# Mutational analysis of a nanobody designed against indolepyruvate oxidoreductase

Target, indolepyruvate oxidoreductase from Candidatus Nealsonbacteria (possibly a single domain): MSAGEFVLYWRKNKINNMAKSFNIITSGTGGQGLITLLQIIAEAALLEGFDVKTSELHGLSQRGGSVETHIRFGNKVYSPLVSLGSADLILSLEISEALKMLFYASPKTVFVINKNLISYPGGFEEKKLIQKIKNFGKGSKYIIPASEICQKELGKEVVSGIYLLSYAVHKNLIPLKPKSILKAVSKVVPEKYLDLNKKAFELAKK

Starting nanobody: QVQLVETGGGLVQPGGSLRLSCTASGFTIKDNIMTWYRQAPGKQRELVAVISPSGTRTNYTDSVRGRFTISRDNTKNMVYLQMNSLKPEDTAVYYCNVILGDSWGQGTQVTVSS

In silico complex, binder last:
């Protein structure tokens, strides 16, 4: 079953999945807007009438950077943390941070990843990290140059998270409606930045 | 300078057990997510198991879940893979690494045949 088929199945059987939640891990580094992304997803789920729980975690012995967020929504959610091996979607703004989330991945987990790699001492080649991700499990892997696209088309790579979320929603990789996501952007994002974020959302539809 | 040495492989019958060891030198593993990979003849190297720096979080590829156990000893700078209920499809060269690493050891051959 493809990722798009699973999401459609999940939507159609929402009432019959009383105890089942949709489990999202997001990951990246500080300053990439992961908390804003968490807030948008959670707000969109609330607007659609789901129960929602979220959590954020910082640093796996790494200085200055790693952020992971957990978003769970469904008819009833009992814990804010995604169980090991139970993520439906891993949405990452940085390639190495996606690999670090393999604790949460099942064979069917879908990966949506910004093609962005932050260099570090003894660093790994981007192509080799991408191959490690592609070789994990049978779930679909979407590796999208969202930062590059947002910089080129909008002059601001900082909105790459919104671009990537819009990409995932329009590919039916998250069981949330595009309208709900867009409404959530309007509620969460400061007015000063709203137009830019809406442009990023619309750009990902193409 | 960074080295990873895998040991403990061998020839074993189906249903048997092996314990693989990985000794790291030139760096300390204590702050690193550690992994085991395997590469069967004619196949790409695949992730088998992953363990967090503290050892409290682990995950496995589906084909080995419930049969293999990854563990670590940070004071000895070592990682282990306990392999139980071995099957012919587990036949491969096994490698350890840090999760982001591209420096590979020689690996250790595991052969499961009747």
């Amino acid at each position: 079953m493809s990722a798009g088929e699973f999401v459609l199945y999940w939507r159609k059987n929402k009432i019959n999945n009383m105890a089942k939640s949709f489990n999202i891990i997001t990951s990246g580094t500080g300053g990439q807007g992961l908390i804003t992304l968490l807030q948008i997803i959670a707000e969109a789920a609330l607007l659609e009438g789901f129960d929602v729980k979220t959590s954020e975690l910082h640093g796996l012995s790494q200085r200055g950077g790693s952020v992971e967020t957990h978003i769970r929504f469904g008819n009833k959610v009992y814990s804010p943390l995604v169980s090991l091996g139970s993520a439906d979607l891993i949405l990452s703004l940085e390639i190495s941070e996606a690999l670090k989330m393999l604790f949460y991945a099942s064979p069917k987990t879908v990966f949506v990843i910004n093609k962005n790699l932050i260099s570090y001492p003894g660093g790994f080649e981007e192509k080799k990290l991408i191959q490690k991700i592609k070789n994990f499990g049978k779930g679909s892997k979407y590796i999208i140059p969202a930062s590059e696209i947002c910089q080129k088309e909008l002059g601001k790579e900082v909105v790459s998270g919104i671009y990537l979320l819009s990409y995932a929603v329009h590919k039916n990789l998250i069981p949330l409606k595009p309208k709900s996501i867009l409404k959530a952007v309007s509620k969460v994002v400061p007015e000063k930045y709203l137009d830019l974020n809406k442009k990023a959302f619309e750009l990902a539809k193409k | 300078q960074v080295q990873l040495v895998e040991t403990g492989g061998g020839l074993v019958q189906p249903g048997g057990s092996l314990r693989l060891s990985c000794t790291a030198s030139g760096f300390t593993i204590k702050d690193n997510i550690m992994t085991w990979y395997r590469q069967a003849p004619g196949k790409q190297r695949e992730l088998v198991a992953v363990i967090s720096p503290s050892g409290t979080r682990t995950n496995y590829t589906d084909s080995v879940r419930g049969r293999f156990t990854i563990s670590r000893d940070n004071t000895k700078n070592m990682v282990y893979l306990q392999m139980n209920s071995l099957k012919p499809e587990d036949t491969a060269v096994y490698y350890c690494n840090v999760i982001l690493g591209d420096s590979w050891g020689q690996g250790t051959q595991v052969t499961v045949s009747s």

The site centers on two target helices, one bearing Leu99, Lys100, Phe103 and Tyr104, the other Lys128 and Lys132. Nanobody CDR1 and CDR2 gather around Phe103, while CDR3 reaches Leu99, Lys128 and Lys132. Numbering is sequential along each chain, not by an antibody scheme.

All structures and outcomes are computed, and none has been tested experimentally. Every mutation is in the nanobody, and each mutant is built from and compared with the reference, the best design so far.

## p.Thr58Ile/p.Gly101Ser

CDR2 Thr58 grazes target Leu84 and Phe103, and the CDR3 Gly101 backbone hydrogen-bonds to target Lys132. The pair is predicted to be beneficial and becomes the reference. Both positions keep their contacts. Nanobody Trp104 now meets target Lys132, while nanobody Leu100 leaves target Leu129. Serine may stiffen the loop, but neither mutation can be credited alone.

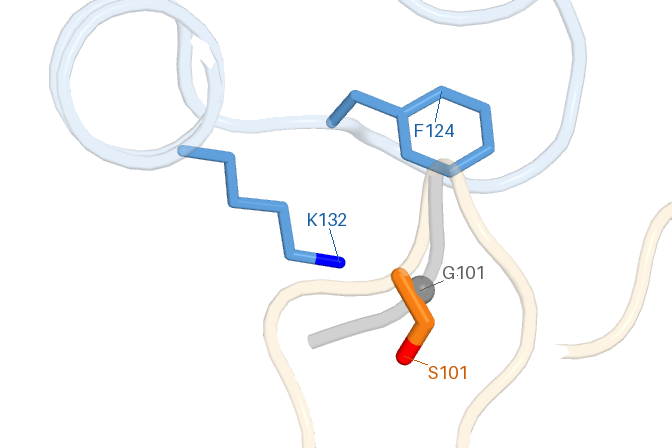
p.Gly101Ser near target Phe124 and Lys132, with the old side chain gray, the new one orange and target residues blue. Throughout, dashed lines are the polar contacts of just the one model drawn; some don't hold up in repeat predictions, and the text doesn't count them.

## p.Val50His

Val50 in CDR2 rests against target Phe103. Predicted affinity falls sharply, and no reliable binding mode emerges. The larger, polar imidazole probably fits poorly beside the phenyl ring.

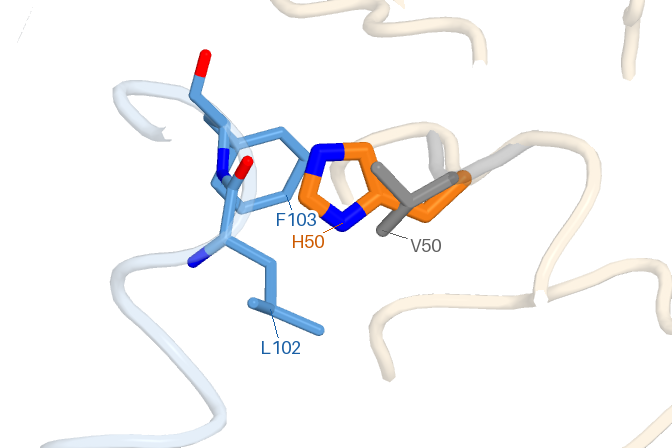
p.Val50His, overlaid on the reference pose, with target Leu102 and Phe103.

## p.Ile51Val

CDR2 Ile51 has only marginal contact with target Phe103. Valine is predicted to be neutral and is not retained. Contact stays marginal, suggesting that the deleted methyl group contributes little.

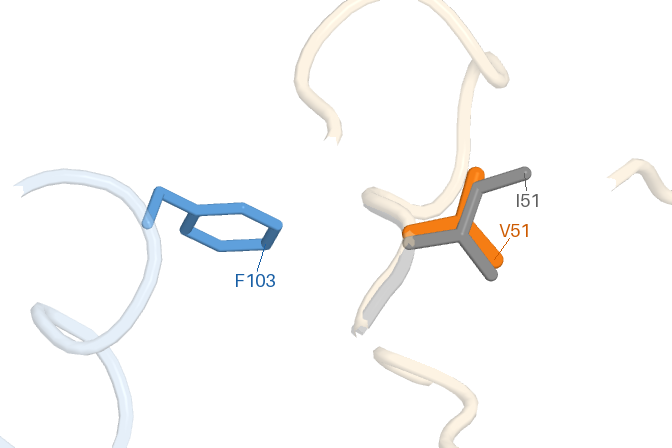
p.Ile51Val beside target Phe103.

## p.Arg57Thr/p.Asn97Phe/p.Leu100Phe

CDR2 Arg57 forms a salt bridge with target Glu68, hydrogen-bonds to Tyr104 and lies against Phe103. In CDR3, Asn97 brushes target Lys132, and Leu100 contacts target Ser96, Leu99, Tyr120 and Phe124. The combination is predicted to be highly damaging, leaving the placement uncertain. Threonine cannot replace arginine's charge or reach, though either new ring could also be responsible.

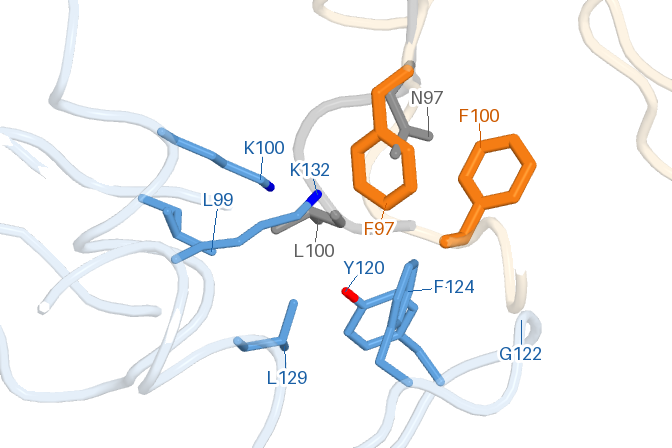
p.Leu100Phe and p.Asn97Phe, overlaid on the reference pose, with target residues including Leu99, Phe124 and Lys132.

## p.Ile99Gln

CDR3 Ile99 contacts target Leu99, and its backbone hydrogen-bonds to target Lys132. Glutamine is predicted to diminish binding greatly. No dependable complex is obtained, plausibly because a polar amide is a poor partner for leucine.

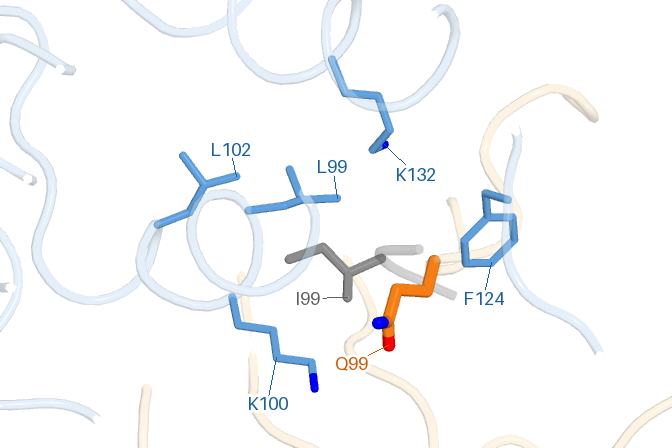
p.Ile99Gln near target Leu99, Lys100 and Lys132.

## p.Val50Arg/p.Ile58Val/p.Ser101Arg

Val50 abuts target Phe103, Ile58 skims target Leu84 and Phe103, and the Ser101 backbone bonds to target Lys132. This mutant comes out far behind in the prediction, without a well-defined pose. Two added positive charges may suit this lysine-rich surface badly, but the individual effects are unresolved.

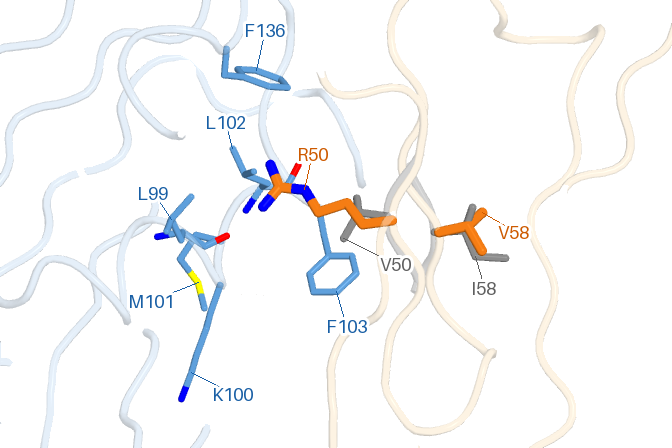
p.Val50Arg and p.Ile58Val, overlaid on the reference pose, with target residues including Leu102, Phe103 and Phe136.

## p.Val50Thr/p.Val98Trp

Val50 supports target Phe103, while CDR3 Val98 lightly contacts target Lys132. The pair is predicted to be strongly deleterious and cannot be placed reliably. Threonine keeps valine's shape but adds polarity, and tryptophan adds considerable bulk. Either could explain the loss.

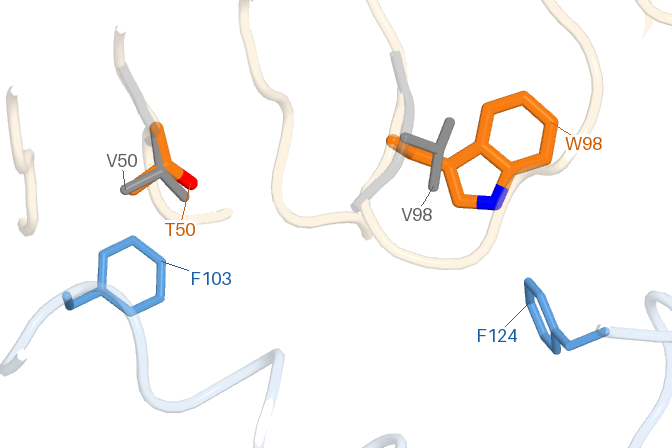
p.Val50Thr and p.Val98Trp, overlaid on the reference pose, with target Phe103 and Phe124.

## p.Thr28Ser/p.Asp31Asn/p.Asn32Glu

None of these CDR1 residues contacts the target consistently. Predicted affinity rises, and all three mutations enter the reference. Their only new contact is a faint one between Asn31 and target Gln62, which does not explain the gain.

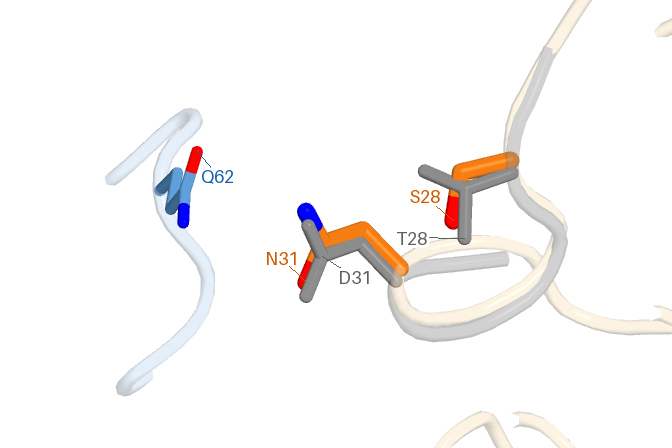
p.Asp31Asn and p.Thr28Ser, shown with target Gln62.

## p.Ser52Val

CDR2 Ser52 sits against target Phe103. Valine is predicted to be very damaging, and the binding mode becomes uncertain. Although more hydrophobic, its branched side chain may crowd the ring, and it lacks serine's hydroxyl.

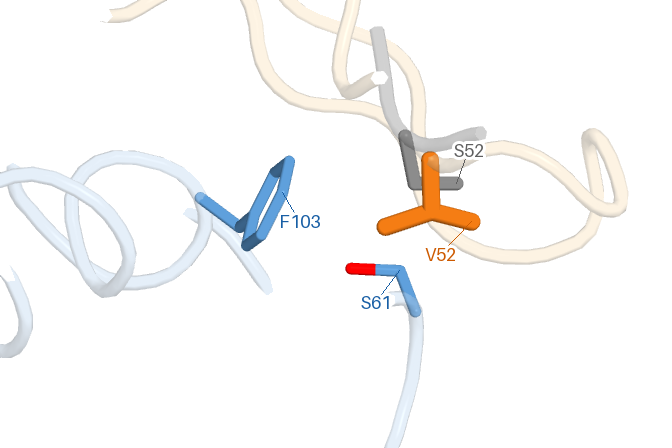
p.Ser52Val near target Ser61 and Phe103.

## p.Asp102Lys

CDR3 Asp102 lies against target Lys128. The charge reversal is predicted to diminish binding substantially. Lys102 instead contacts target Gly122, Gly123 and Phe124, with a backbone hydrogen bond to Gly122. Nanobody residues 97–99 lose the hydrogen bonds they make to target Lys132 in the current reference, although nanobody Tyr37 gains one. Repulsion from the target lysines probably displaces the loop.

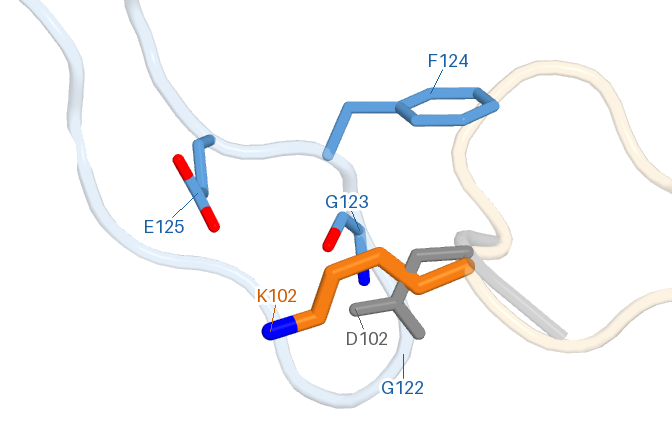
p.Asp102Lys with target Gly122, Gly123, Phe124 and Glu125, the reference overlaid on the mutant pose.

## p.Asn31Asp/p.Val50Pro/p.Ile99Tyr

Asn31 grazes target Gln62, Val50 meets target Phe103, and Ile99 engages target Leu99 and Lys132. Predicted affinity falls steeply, with no trustworthy pose. Proline may distort the strand leading into CDR2, or tyrosine may be too large for position 99.

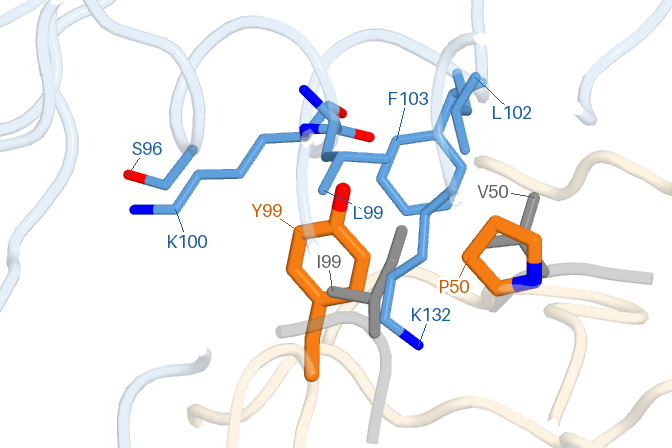
p.Ile99Tyr and p.Val50Pro near target Leu99, Phe103 and Lys132.

## p.Asn97Ser

Asn97 hydrogen-bonds to target Lys132 in the current reference. Serine is predicted to be deleterious. It makes only glancing contact with that lysine, and the backbone bond from nanobody Val98 also disappears. The shorter side chain apparently cannot hold the lysine in position.

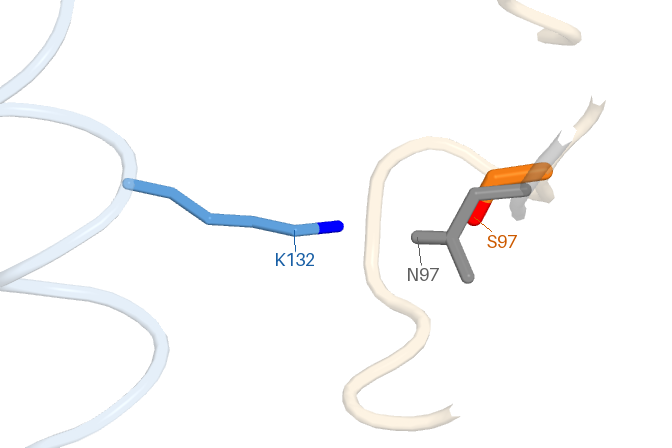
p.Asn97Ser beside target Lys132.

## p.Ser52Trp/p.Val98Tyr/p.Asp102Leu

Ser52 contacts target Phe103, the Val98 backbone bonds to target Lys132, and Asp102 meets target Lys128. The mutant falls well behind in the prediction, and its pose shifts. Trp52 still reaches target Phe103, Tyr98 meets target Phe124, and Leu102 touches target Phe124, Lys128 and Lys132. However, nanobody Ile33 and Arg57 lose target Phe103. The added hydrophobic contacts seem not to compensate for the disturbed fit.

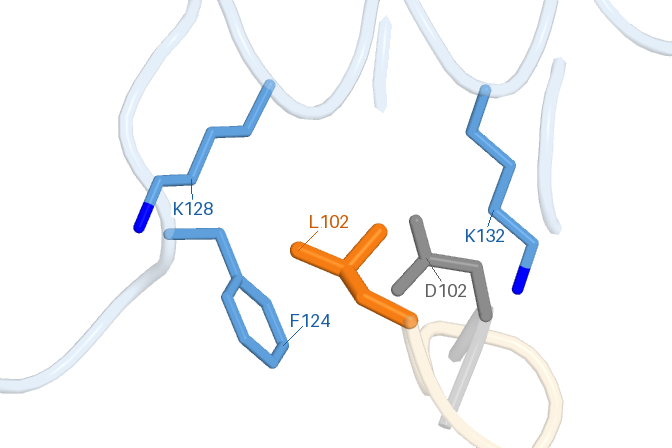
p.Asp102Leu with target Phe124, Lys128 and Lys132, the reference overlaid on the mutant pose.

## p.Ile33Ser/p.Ile51Leu

CDR1 Ile33 spans target Lys100 and Phe103, whereas Ile51 only skims Phe103. The pair is predicted to be markedly damaging. Ser33 keeps only the Phe103 contact, Leu51 stays peripheral, and nanobody Asn97 and Val98 lose their bonds to target Lys132. Reduced nonpolar surface at position 33 is a plausible cause, though it is not tested alone.

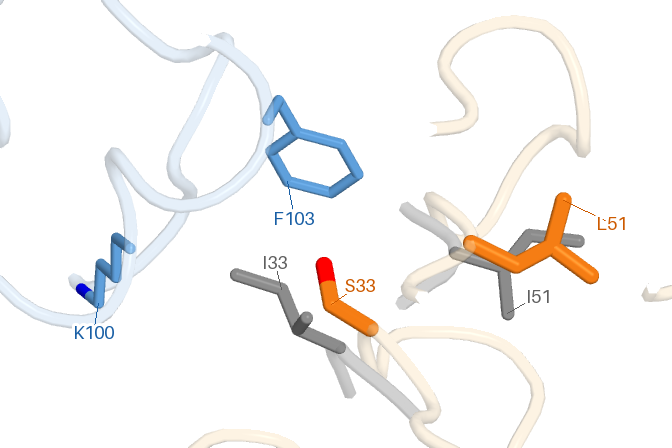
p.Ile33Ser and p.Ile51Leu near target Lys100 and Phe103.

## p.Ser52Ile

Ser52 borders the ring of target Phe103. With isoleucine, predicted affinity falls dramatically and the nanobody has no settled placement. As with valine, extra bulk or the missing hydroxyl may be responsible.

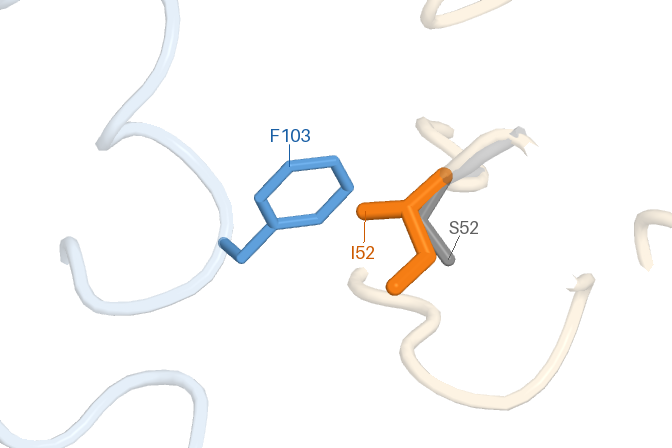
p.Ser52Ile, overlaid on the reference pose, with target Phe103.

## p.Ile99Leu

Ile99 touches target Leu99 and bonds through its backbone to target Lys132. Leucine is predicted to boost binding and is carried into the reference. Both interactions persist, so the contacts alone do not explain the gain. Moving the branch point may improve the fit while preserving size and hydrophobicity, which glutamine and tyrosine do not.

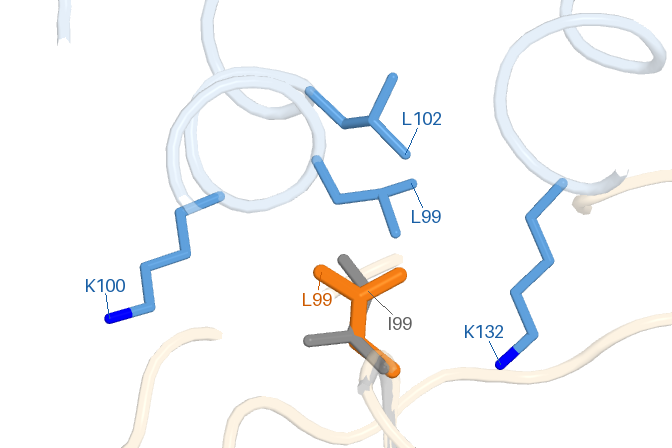
p.Ile99Leu near target Leu99, Lys100, Leu102 and Lys132.

## p.Ser52Leu

Ser52 remains in contact with target Phe103. Leucine is predicted to be severely deleterious and yields no convincing pose. Because leucine lacks the β-branch of valine and isoleucine, size or hydroxyl loss is a likelier shared cause than branching.

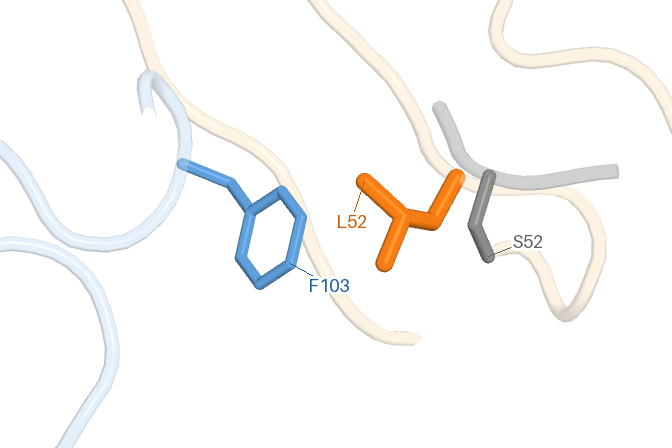
p.Ser52Leu beside target Phe103.

## p.Arg57Ser/p.Leu100His

Arg57 engages target Glu68, Phe103 and Tyr104, while nanobody Leu100 nestles against target Ser96, Leu99 and Phe124. The pair comes out far behind in the prediction, with its orientation unresolved. Losing the salt bridge and adding polarity to a largely hydrophobic patch could both contribute.

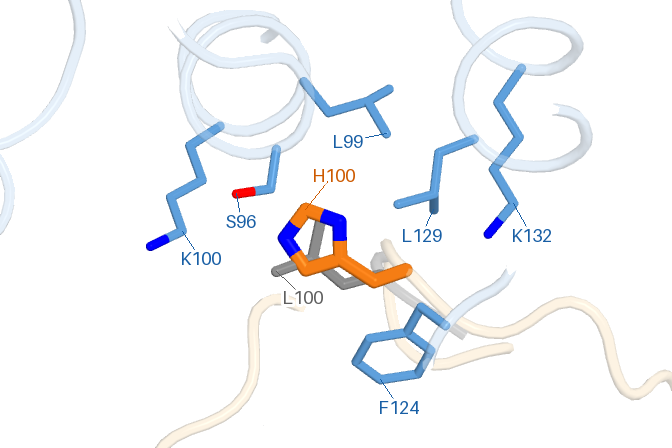
p.Arg57Ser's companion mutation p.Leu100His, overlaid on the reference pose, with target residues including Ser96, Leu99 and Phe124.

## Final design and interface requirements

The best design carries p.Thr28Ser/p.Asp31Asn/p.Asn32Glu/p.Thr58Ile/p.Ile99Leu/p.Gly101Ser. It comes out far ahead of the starting nanobody in the prediction, with a confidently modelled interface.

Final nanobody: QVQLVETGGGLVQPGGSLRLSCTASGFSIKNEIMTWYRQAPGKQRELVAVISPSGTRINYTDSVRGRFTISRDNTKNMVYLQMNSLKPEDTAVYYCNVLLSDSWGQGTQVTVSS

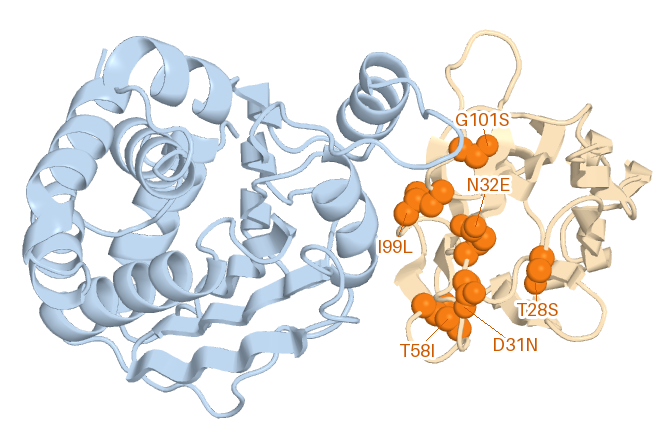
The final complex, with the target pale blue, the nanobody pale orange and side chains that differ from the start as orange spheres.

Around target Phe103, the predictions favor aliphatic nanobody residues Ile33 and Val50 alongside a small Ser52. Nanobody Asn59 hydrogen-bonds to the adjacent target backbone, and the long, positive Arg57 reaches target Glu68. Against target Leu99, they favor leucines at nanobody positions 99 and 100, although positions 33, 57 and 100 are never varied alone and position 59 is never varied.

The target lysines call for polar partners. Lys132 bonds to nanobody Asn97 and the backbone of residues 98, 99 and 101, while Lys128 forms a salt bridge with nanobody Asp102 in the final model.

The predictions disfavor larger hydrophobic residues at nanobody position 52, histidine at 50, glutamine at 99, a shorter side chain at 97 and positive charge at 102. Gains come instead from peripheral or conservative mutations that preserve the contacts with target Phe103 and Lys132.